Side-chain replacements in a minibinder against a hemerythrin domain-containing protein

A cysteine, set where a loop runs into a helix, is the most distinctive residue of the site considered here. The target is a hemerythrin domain-containing protein from Alphaproteobacteria, and its partner is a helical minibinder of 92 residues. All structures and effects on binding are computational predictions and have not been measured experimentally.

Target sequence: MPIRKVYWSDKLSTELCTLDKDHQNLIEAFNDFVQAIHDEQSTDRLCDMFQDMIDEILRHFAFEEKMMKNIQFTGYLKHKQHHETLAKDASEVLEELRNSDSPKDTLASANFLRALVLKHMVEQDLEIKEYILQGL

Starting binder sequence: SLSAAQLKQFGDKLIDKLAVKNGLSDDEYKKLKKQSRESIAEVIRQAKKALGIDPDAPDGDVVFDEATTQKLMKLVAANVIYILLIVLAARN

A model of the two together, with the target as the first chain:
């Protein structure tokens, strides 16, 4: 079954506008990657695109960890460990892509990773939002 | 009940209060204010849309009921505080 592009909807909103923009950018990057596979771009190019997406995710995670540490967020260690698991999963998908004779075979793994990352971001951001609201 | 314009004024006052409380530099204050105002405008635009009001209607013409006002004040505050946390995290 073909992997479809995912489009932003209000159902994905955290109601934190800066975070929603980051999530939109991630969704667009994934859609560009899917399109590049269907366009039969070279494996080297696909790996560069996927690495760029990983770098953006890791930059976002590092920033969130710094923020959570600064406010002494009680869930800091849990989220840091989950970030490390997702980073490892992302590296494994990239390695699968590098070694693949048919990049289309990697789409299921990449889509599963995308879903896990978005789910984590939405859930973590809701926890941070709740923490902020309790302090008001 | 507050108008959309009054909610933006609430946001502006909160920005100034948090800048003083946290001893923000001029550059930090400028970042907090710019990004917070953009987020507050989007919160209000989405609230107008959710109520079937033209999202571009003048802020003075849009008045929210008490329940919606309470929700929007919390959302405005959450967005400002989150951007403050971004600004403070950048210090390190």
């Amino acid at each position: 079954m073909p992997i479809r592009k995912v489009y932003w909807s209000d159902k994905l909103s955290t109601e934190l506008c800066t975070l929603d923009k980051d999530h939109q950018n991630l969704i667009e990057a994934f859609n560009d990657f899917v399109q590049a596979i269907h366009d039969e771009q070279s494996t080297d190019r696909l790996c560069d695109m996927f690495q760029d997406m990983i770098d953006e995710i890791l930059r976002h995670f590092a920033f969130e960890e710094k923020m959570m540490k600064n406010i002494q967020f009680t869930g800091y260690l849990k989220h840091k460990q989950h970030h490390e698991t997702l980073a490892k999963d992302a590296s494994e998908v990239l390695e699968e892509l590098r070694n693949s004779d048919s990049p289309k075979d990697t789409l299921a793994s990449a889509n599963f990773l995308r879903a896990l990352v978005l789910k984590h971001m939405v859930e973590q951001d809701l926890e941070i939002k709740e923490y902020i609201l309790q302090g008001l | 009940s507050l108008s959309a314009a009054q909610l933006k004024q609430f946001g502006d006052k909160l920005i100034d209060k948090l800048a003083v409380k946290n001893g923000l530099s001029d550059d930090e204050y400028k970042k907090l204010k710019k990004q917070s105002r953009e987020s507050i405008a989007e919160v209000i635009r989405q609230a107008k849309k959710a109520l079937g009001i033209d999202p571009d209607a003048p802020d003075g013409d849009v008045v929210f009921d008490e329940a919606t006002t309470q929700k929007l004040m919390k959302l405005v505050a959450a967005n400002v505080i989150y951007i403050l946390l971004i600004v403070l995290a950048a210090r390190n």

Each mutant is made from the best design so far, the incumbent, and is compared with it. Replacements are always in the binder.

1. Ala77→Ile enlarges a small side chain in helix 3. The starting design has no reliable placement on the target, so the alanine has no assignable contacts. The mutant ranks worse and is set aside. It cannot be placed reliably either, which leaves the result without a structural explanation.

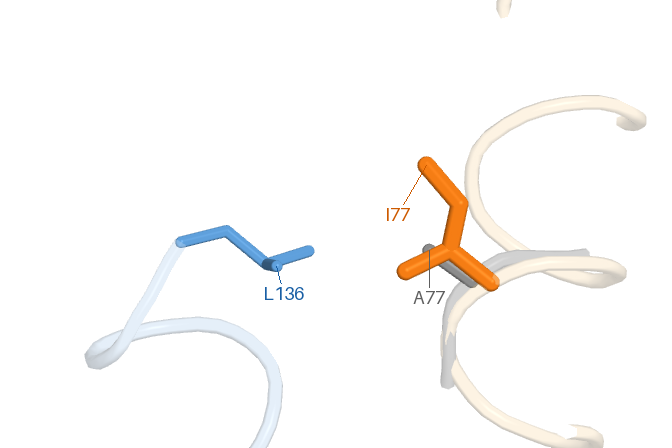
Ala77→Ile near target Leu136, with the old side chain in gray, the new one in orange and the target in blue. In every panel, a dashed line is a polar contact in that particular model; the discussion ignores those that don't recur across predictions.

2. Ser39→Asp puts a carboxylate in helix 2, at another position with no defined contacts. Predicted affinity rises sharply, and the mutant becomes the incumbent. The binder now adopts a well-defined position, with Asp39 resting against target Cys17 and hydrogen bonding to both the backbone and the side chain of target Thr18. A short carboxylate can accept hydrogen bonds from a backbone amide and a neighboring hydroxyl together, which probably anchors the binder at the start of this target helix.

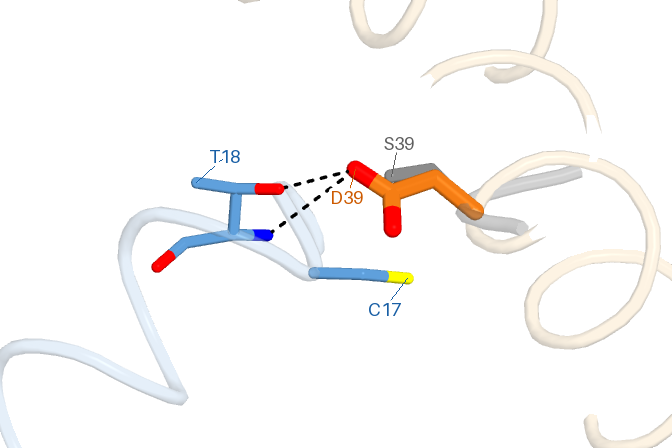
Ser39→Asp beside target Cys17 and Thr18.

3. Asn79→Lys/Arg91→Glu alters two positions in helix 3. Asn79 hydrogen bonds to the backbone of target Glu15 and Cys17 and touches Leu16, while the backbone of Arg91 bonds to target Lys66. The predicted effect is strongly negative, and the incumbent stays. The models no longer settle on a binding mode. Lysine cannot both donate and accept hydrogen bonds as an amide does, a plausible cause, but the charge reversal at position 91 may also contribute.

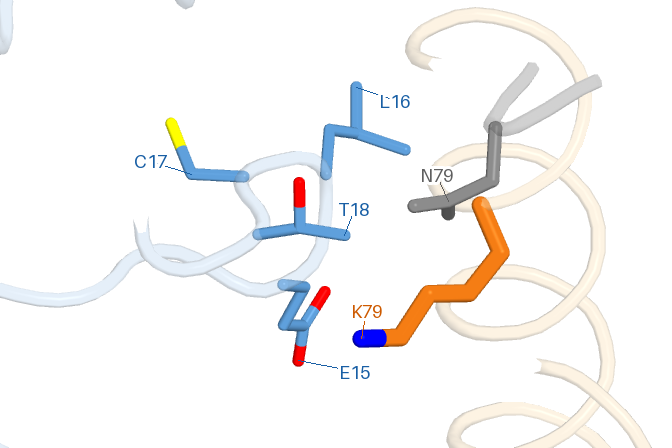
Asn79→Lys with target Glu15, Leu16, Cys17 and Thr18.

4. Ser36→Ala/Lys71→Arg changes a helix 2 serine that has no persistent target contact and a helix 3 lysine that only grazes target Glu15. Predicted binding is stronger, and both replacements are carried forward. Arg71 forms a salt bridge with Glu15 in this model, while Ala36 still has no lasting partner. The guanidinium group may engage the carboxylate more readily, and alanine may stabilize its helix, but the two contributions cannot be separated.

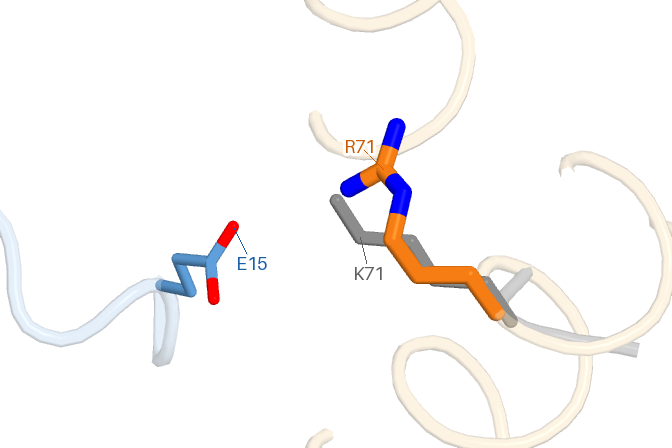
Lys71→Arg and target Glu15.

5. Asp39→Phe substitutes an aromatic ring for the carboxylate that touches target Cys17 and bonds to Thr18. The mutant ranks far worse and is dropped. Its position on the target becomes uncertain. Phenylalanine has no side-chain hydrogen-bond acceptor to offer Thr18, and its bulk is probably hard to accommodate so near the target backbone.

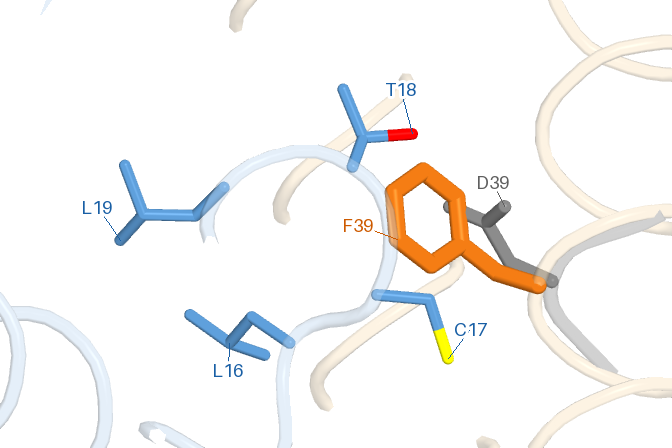
Asp39→Phe, overlaid on the earlier design's pose, with target Leu16, Cys17, Thr18 and Leu19.

6. Ile81→Arg places a long, charged side chain in helix 3, where isoleucine lies against target Ile132 and Leu136. The replacement is expected to enhance affinity and joins the incumbent. Arg81 keeps contact with Leu136 and adds a hydrogen bond to its backbone, although the Ile132 contact disappears, as does that between binder Ala77 and Leu136. Leu136 ends the target chain as modeled. Arginine likely suits this spot because its aliphatic stem can cover the leucine while its tip reaches exposed backbone oxygen.

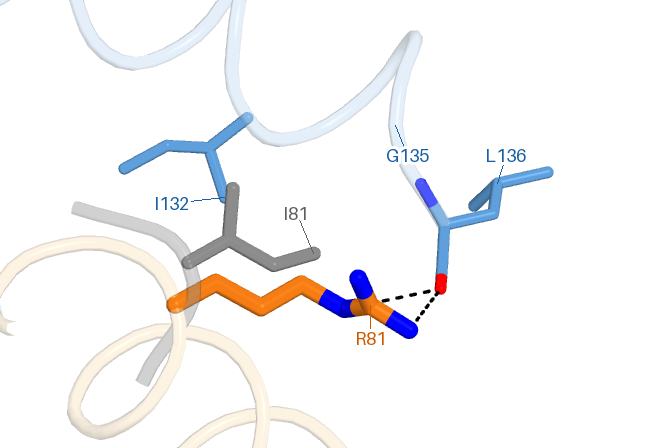
Ile81→Arg with target Ile132, Gly135 and Leu136.

7. Asp39→Leu exchanges the partner of target Cys17 and Thr18 for a nonpolar residue of similar branched shape. Predicted affinity falls steeply, so aspartate is retained. Leu39 only brushes those residues, and the losses spread: binder Gln35 and Ile83 part from Thr18, and binder Glu42 from Cys17. The hydrogen bonds at position 39 thus appear to hold the neighboring contacts in register.

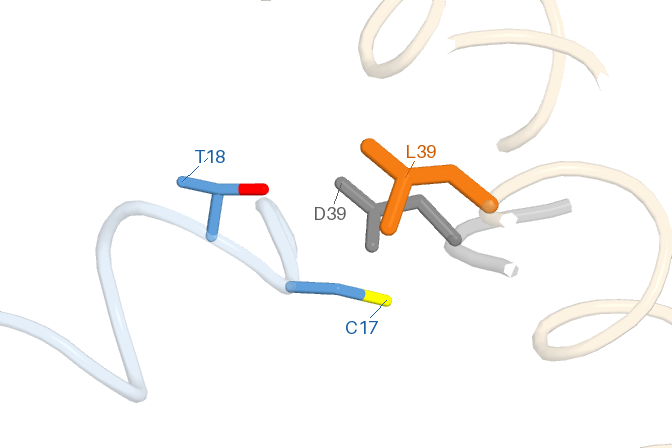
Asp39→Leu beside target Cys17 and Thr18.

8. Leu85→Ala trims a helix 3 side chain that leans on target Met67. The mutant ranks about the same and is not adopted. Ala85 contacts target Tyr131 instead. Either the new contact offsets the old one, or this position contributes little to predicted binding.

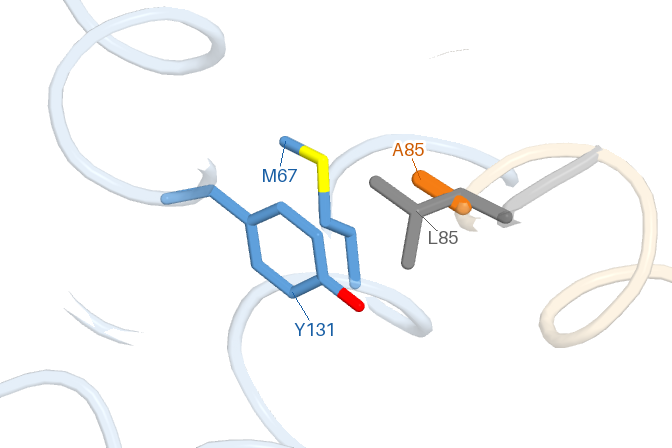
Leu85→Ala with target Met67 and Tyr131.

9. Asn79→Gln adds a methylene to the residue that bonds to the backbone of target Glu15 and Cys17 and touches Leu16. Predicted affinity is essentially unchanged, and the incumbent keeps asparagine. Gln79 reproduces the same contacts, suggesting that the amide group matters more here than the exact length of the side chain.

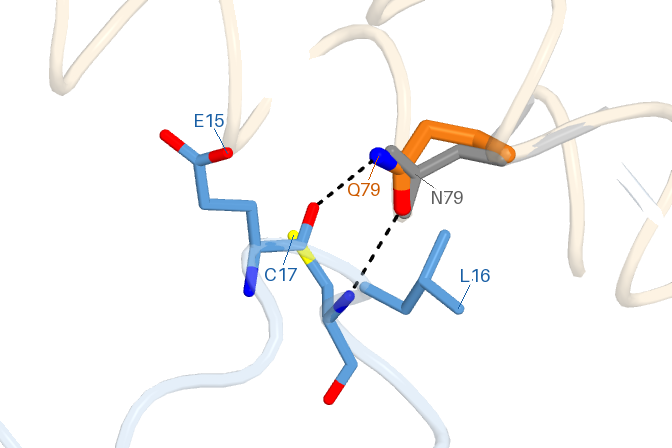
Asn79→Gln alongside target Glu15, Leu16 and Cys17.

10. Ile83→Ala shortens a helix 3 residue that sits against target Thr18. The predicted effect is negative, and isoleucine stays. Ala83 makes no lasting target contact, and binder Asp39 loses its hydrogen bond to the Thr18 backbone. Isoleucine probably serves both to cover the threonine and to steady the polar interaction next to it.

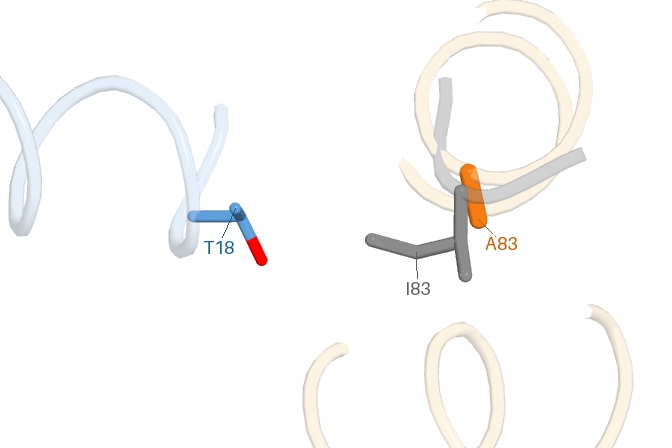
Ile83→Ala and target Thr18.

11. Asn79→Met/Arg81→Asn changes two residues that bond to the target backbone, the first at Glu15 and Cys17 and the second at Leu136. Predicted binding is much weaker, and neither replacement is kept. No dependable arrangement of the complex emerges. Methionine lacks the amide used at position 79, and asparagine may be too short to reach Leu136, but the loss cannot be assigned to either alone.

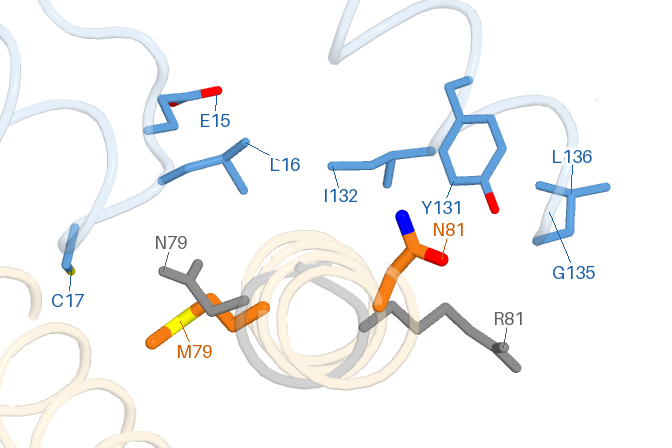
Asn79→Met/Arg81→Asn, overlaid on the earlier design's pose, with target residues including Glu15, Leu16, Cys17 and Leu136.

12. Asp39→Ser restores the starting residue in place of the carboxylate that engages target Cys17 and Thr18. This is expected to reduce affinity, and the incumbent stands. Ser39 still hydrogen bonds to the Thr18 side chain but misses its backbone and Cys17, and binder Gln35 also loses its bond to Thr18. A hydroxyl seems to do part of the job of aspartate, which would explain a milder penalty than with leucine or phenylalanine.

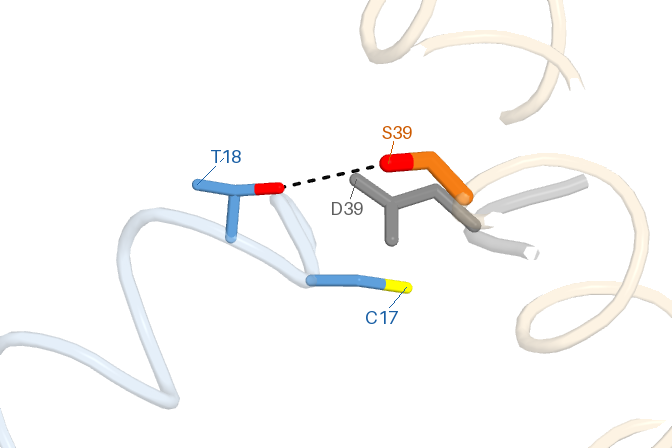
Asp39→Ser beside target Cys17 and Thr18.

13. Arg81→Trp puts a large aromatic group where arginine touches target Leu136 and bonds to its backbone. The mutant ranks far worse and is discarded. Trp81 lies against target Ile132 and Leu136 without the hydrogen bond. Elsewhere, binder Ala77, Tyr82 and Leu85 gain contacts with target Leu136, Met67 and Ile71, respectively, while Tyr82 leaves target Ile128. The ring may shift helix 3 across the surface, and the added nonpolar contacts apparently do not make up for that shift and the lost bond.

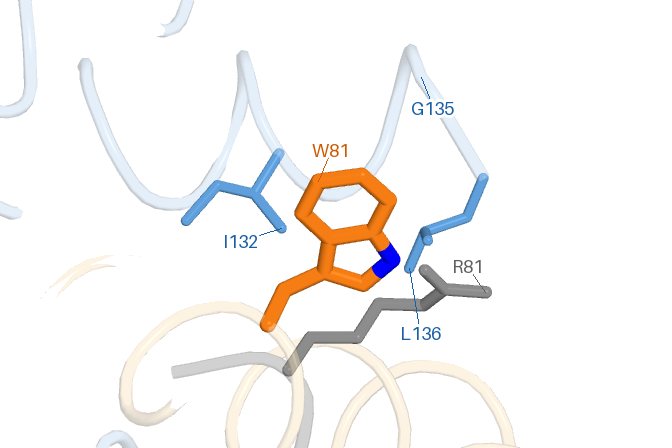
Arg81→Trp with target Ile132, Gly135 and Leu136.

14. Asp39→Met brings a flexible thioether to the position that contacts target Cys17 and Thr18. The predicted effect is large and negative, so Asp39 remains. Met39 still touches Cys17 but forms no hydrogen bond to Thr18, and the bond from binder Gln35 is lost too. Contact with the cysteine seems insufficient without a polar partner for the threonine.

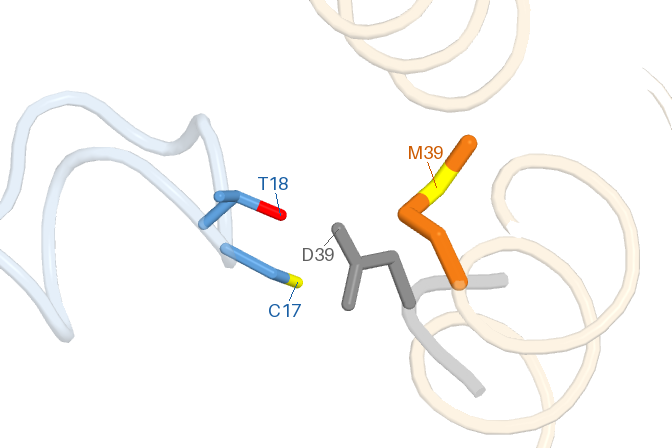
Asp39→Met beside target Cys17 and Thr18.

15. Val43→Met/Ile86→Ala lengthens a helix 2 residue in marginal contact with target Cys17 and shortens a helix 3 residue resting on target Phe63. Predicted affinity falls, and the pair is rejected. Met43 is still only marginally in contact, and Ala86 still meets Phe63, while binder Ala77 and Tyr82 pick up target Leu136 and Met67, respectively. These contacts do not readily explain the result. Thinner coverage of Phe63 and crowding by methionine are both possible.

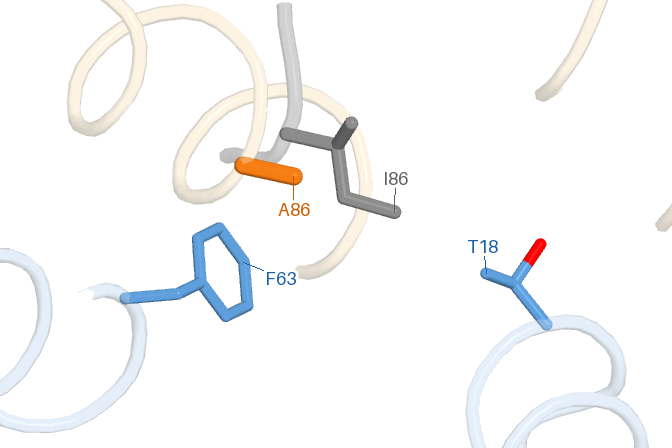
Ile86→Ala with target Thr18 and Phe63.

16. Gln35→Arg/Leu85→Gln replaces a helix 2 hydrogen-bond partner of target Thr18 and the leucine next to target Met67. The predicted effect is neutral, leaving the incumbent in place. Arg35 only skims Thr18, Gln85 contacts target Phe63 as well as Met67, and binder Arg81 no longer lies closely against target Leu136. Both positions appear tolerant, although opposing effects could be canceling.

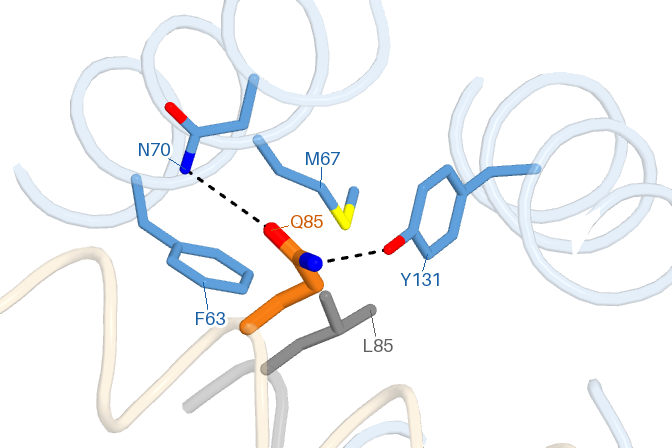
Leu85→Gln among target Phe63, Met67, Asn70 and Tyr131.

17. Gly60→Glu adds a charged side chain at a loop position with no persistent target contact. Predicted binding is about as strong as before, and glycine is kept. Glu60 does not engage the target either, the likely reason that it makes little difference.

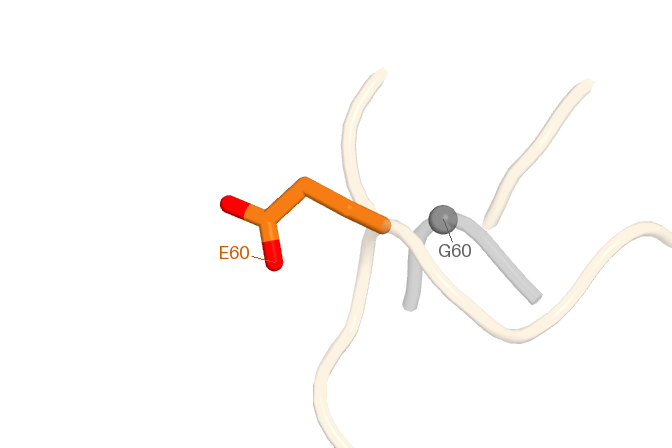
Gly60→Glu, with no target residue near enough to be drawn.

18. Asp39→Ser/Ile86→Val reduces the size of both the residue at target Cys17 and Thr18 and the one on target Phe63. The mutant ranks worse and is not carried forward. Val86 maintains the Phe63 contact, whereas Ser39 keeps only the bond to the Thr18 side chain, and binder Gln35 again loses its own. The resemblance to mutant 12 suggests that serine accounts for much of the decline and that valine does not offset it.

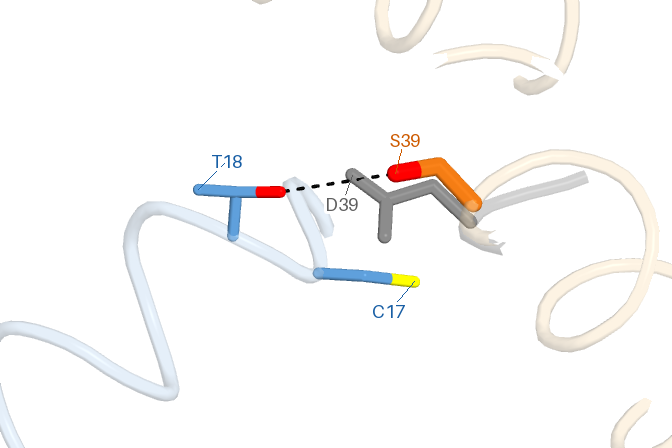
Asp39→Ser in the double mutant, with target Cys17 and Thr18.

The best design overall is mutant 6, which carries Ser36→Ala/Ser39→Asp/Lys71→Arg/Ile81→Arg. It ranks far better than the starting design, and its interface is predicted with confidence.

Final binder sequence: SLSAAQLKQFGDKLIDKLAVKNGLSDDEYKKLKKQAREDIAEVIRQAKKALGIDPDAPDGDVVFDEATTQRLMKLVAANVRYILLIVLAARN

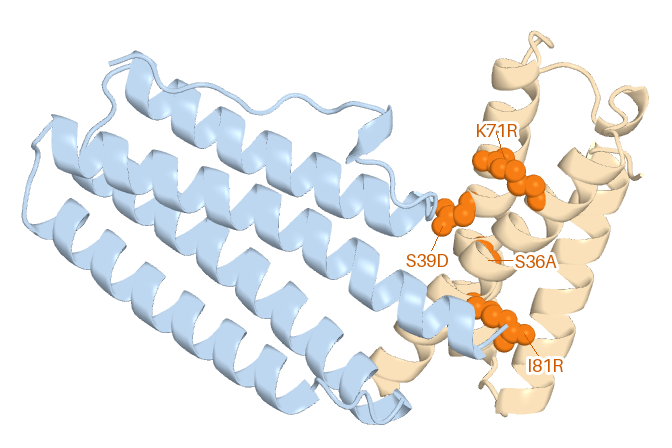
The final complex, with the target in pale blue, the binder in pale orange and side chains that differ from the start as orange spheres.

The predictions favor, above all, a binder that satisfies the polar groups of target Glu15 through Thr18. Aspartate is the best residue tried at binder position 39, where it meets both the backbone and the hydroxyl of Thr18, and serine is only a partial substitute. Position 79 works with either asparagine or glutamine against the adjoining target backbone, and position 83 favors the bulk of isoleucine over alanine. Near target Leu136, arginine is preferred at position 81, probably because it combines nonpolar contact with a backbone hydrogen bond. Binder Ala36 and Arg71 are favored as a pair, although the Arg71 salt bridge is not among the contacts of the final model.

The rest of the modeled interface is largely nonpolar. Binder Tyr82 lies against target Leu16, Thr18, Leu19, Phe63, Ile128 and Ile132, so a large aromatic residue appears well suited there, though no mutant tests it. Binder Ile86 and Ala89 cover target Phe63, while positions 60, 85 and perhaps 35 allow some variation. The predictions disfavor nonpolar residues at position 39, tryptophan at 81, truncation at 83 and the paired replacements that remove the amide at 79. At this site, added hydrophobic bulk is not predicted to compensate for lost hydrogen bonds to the target backbone.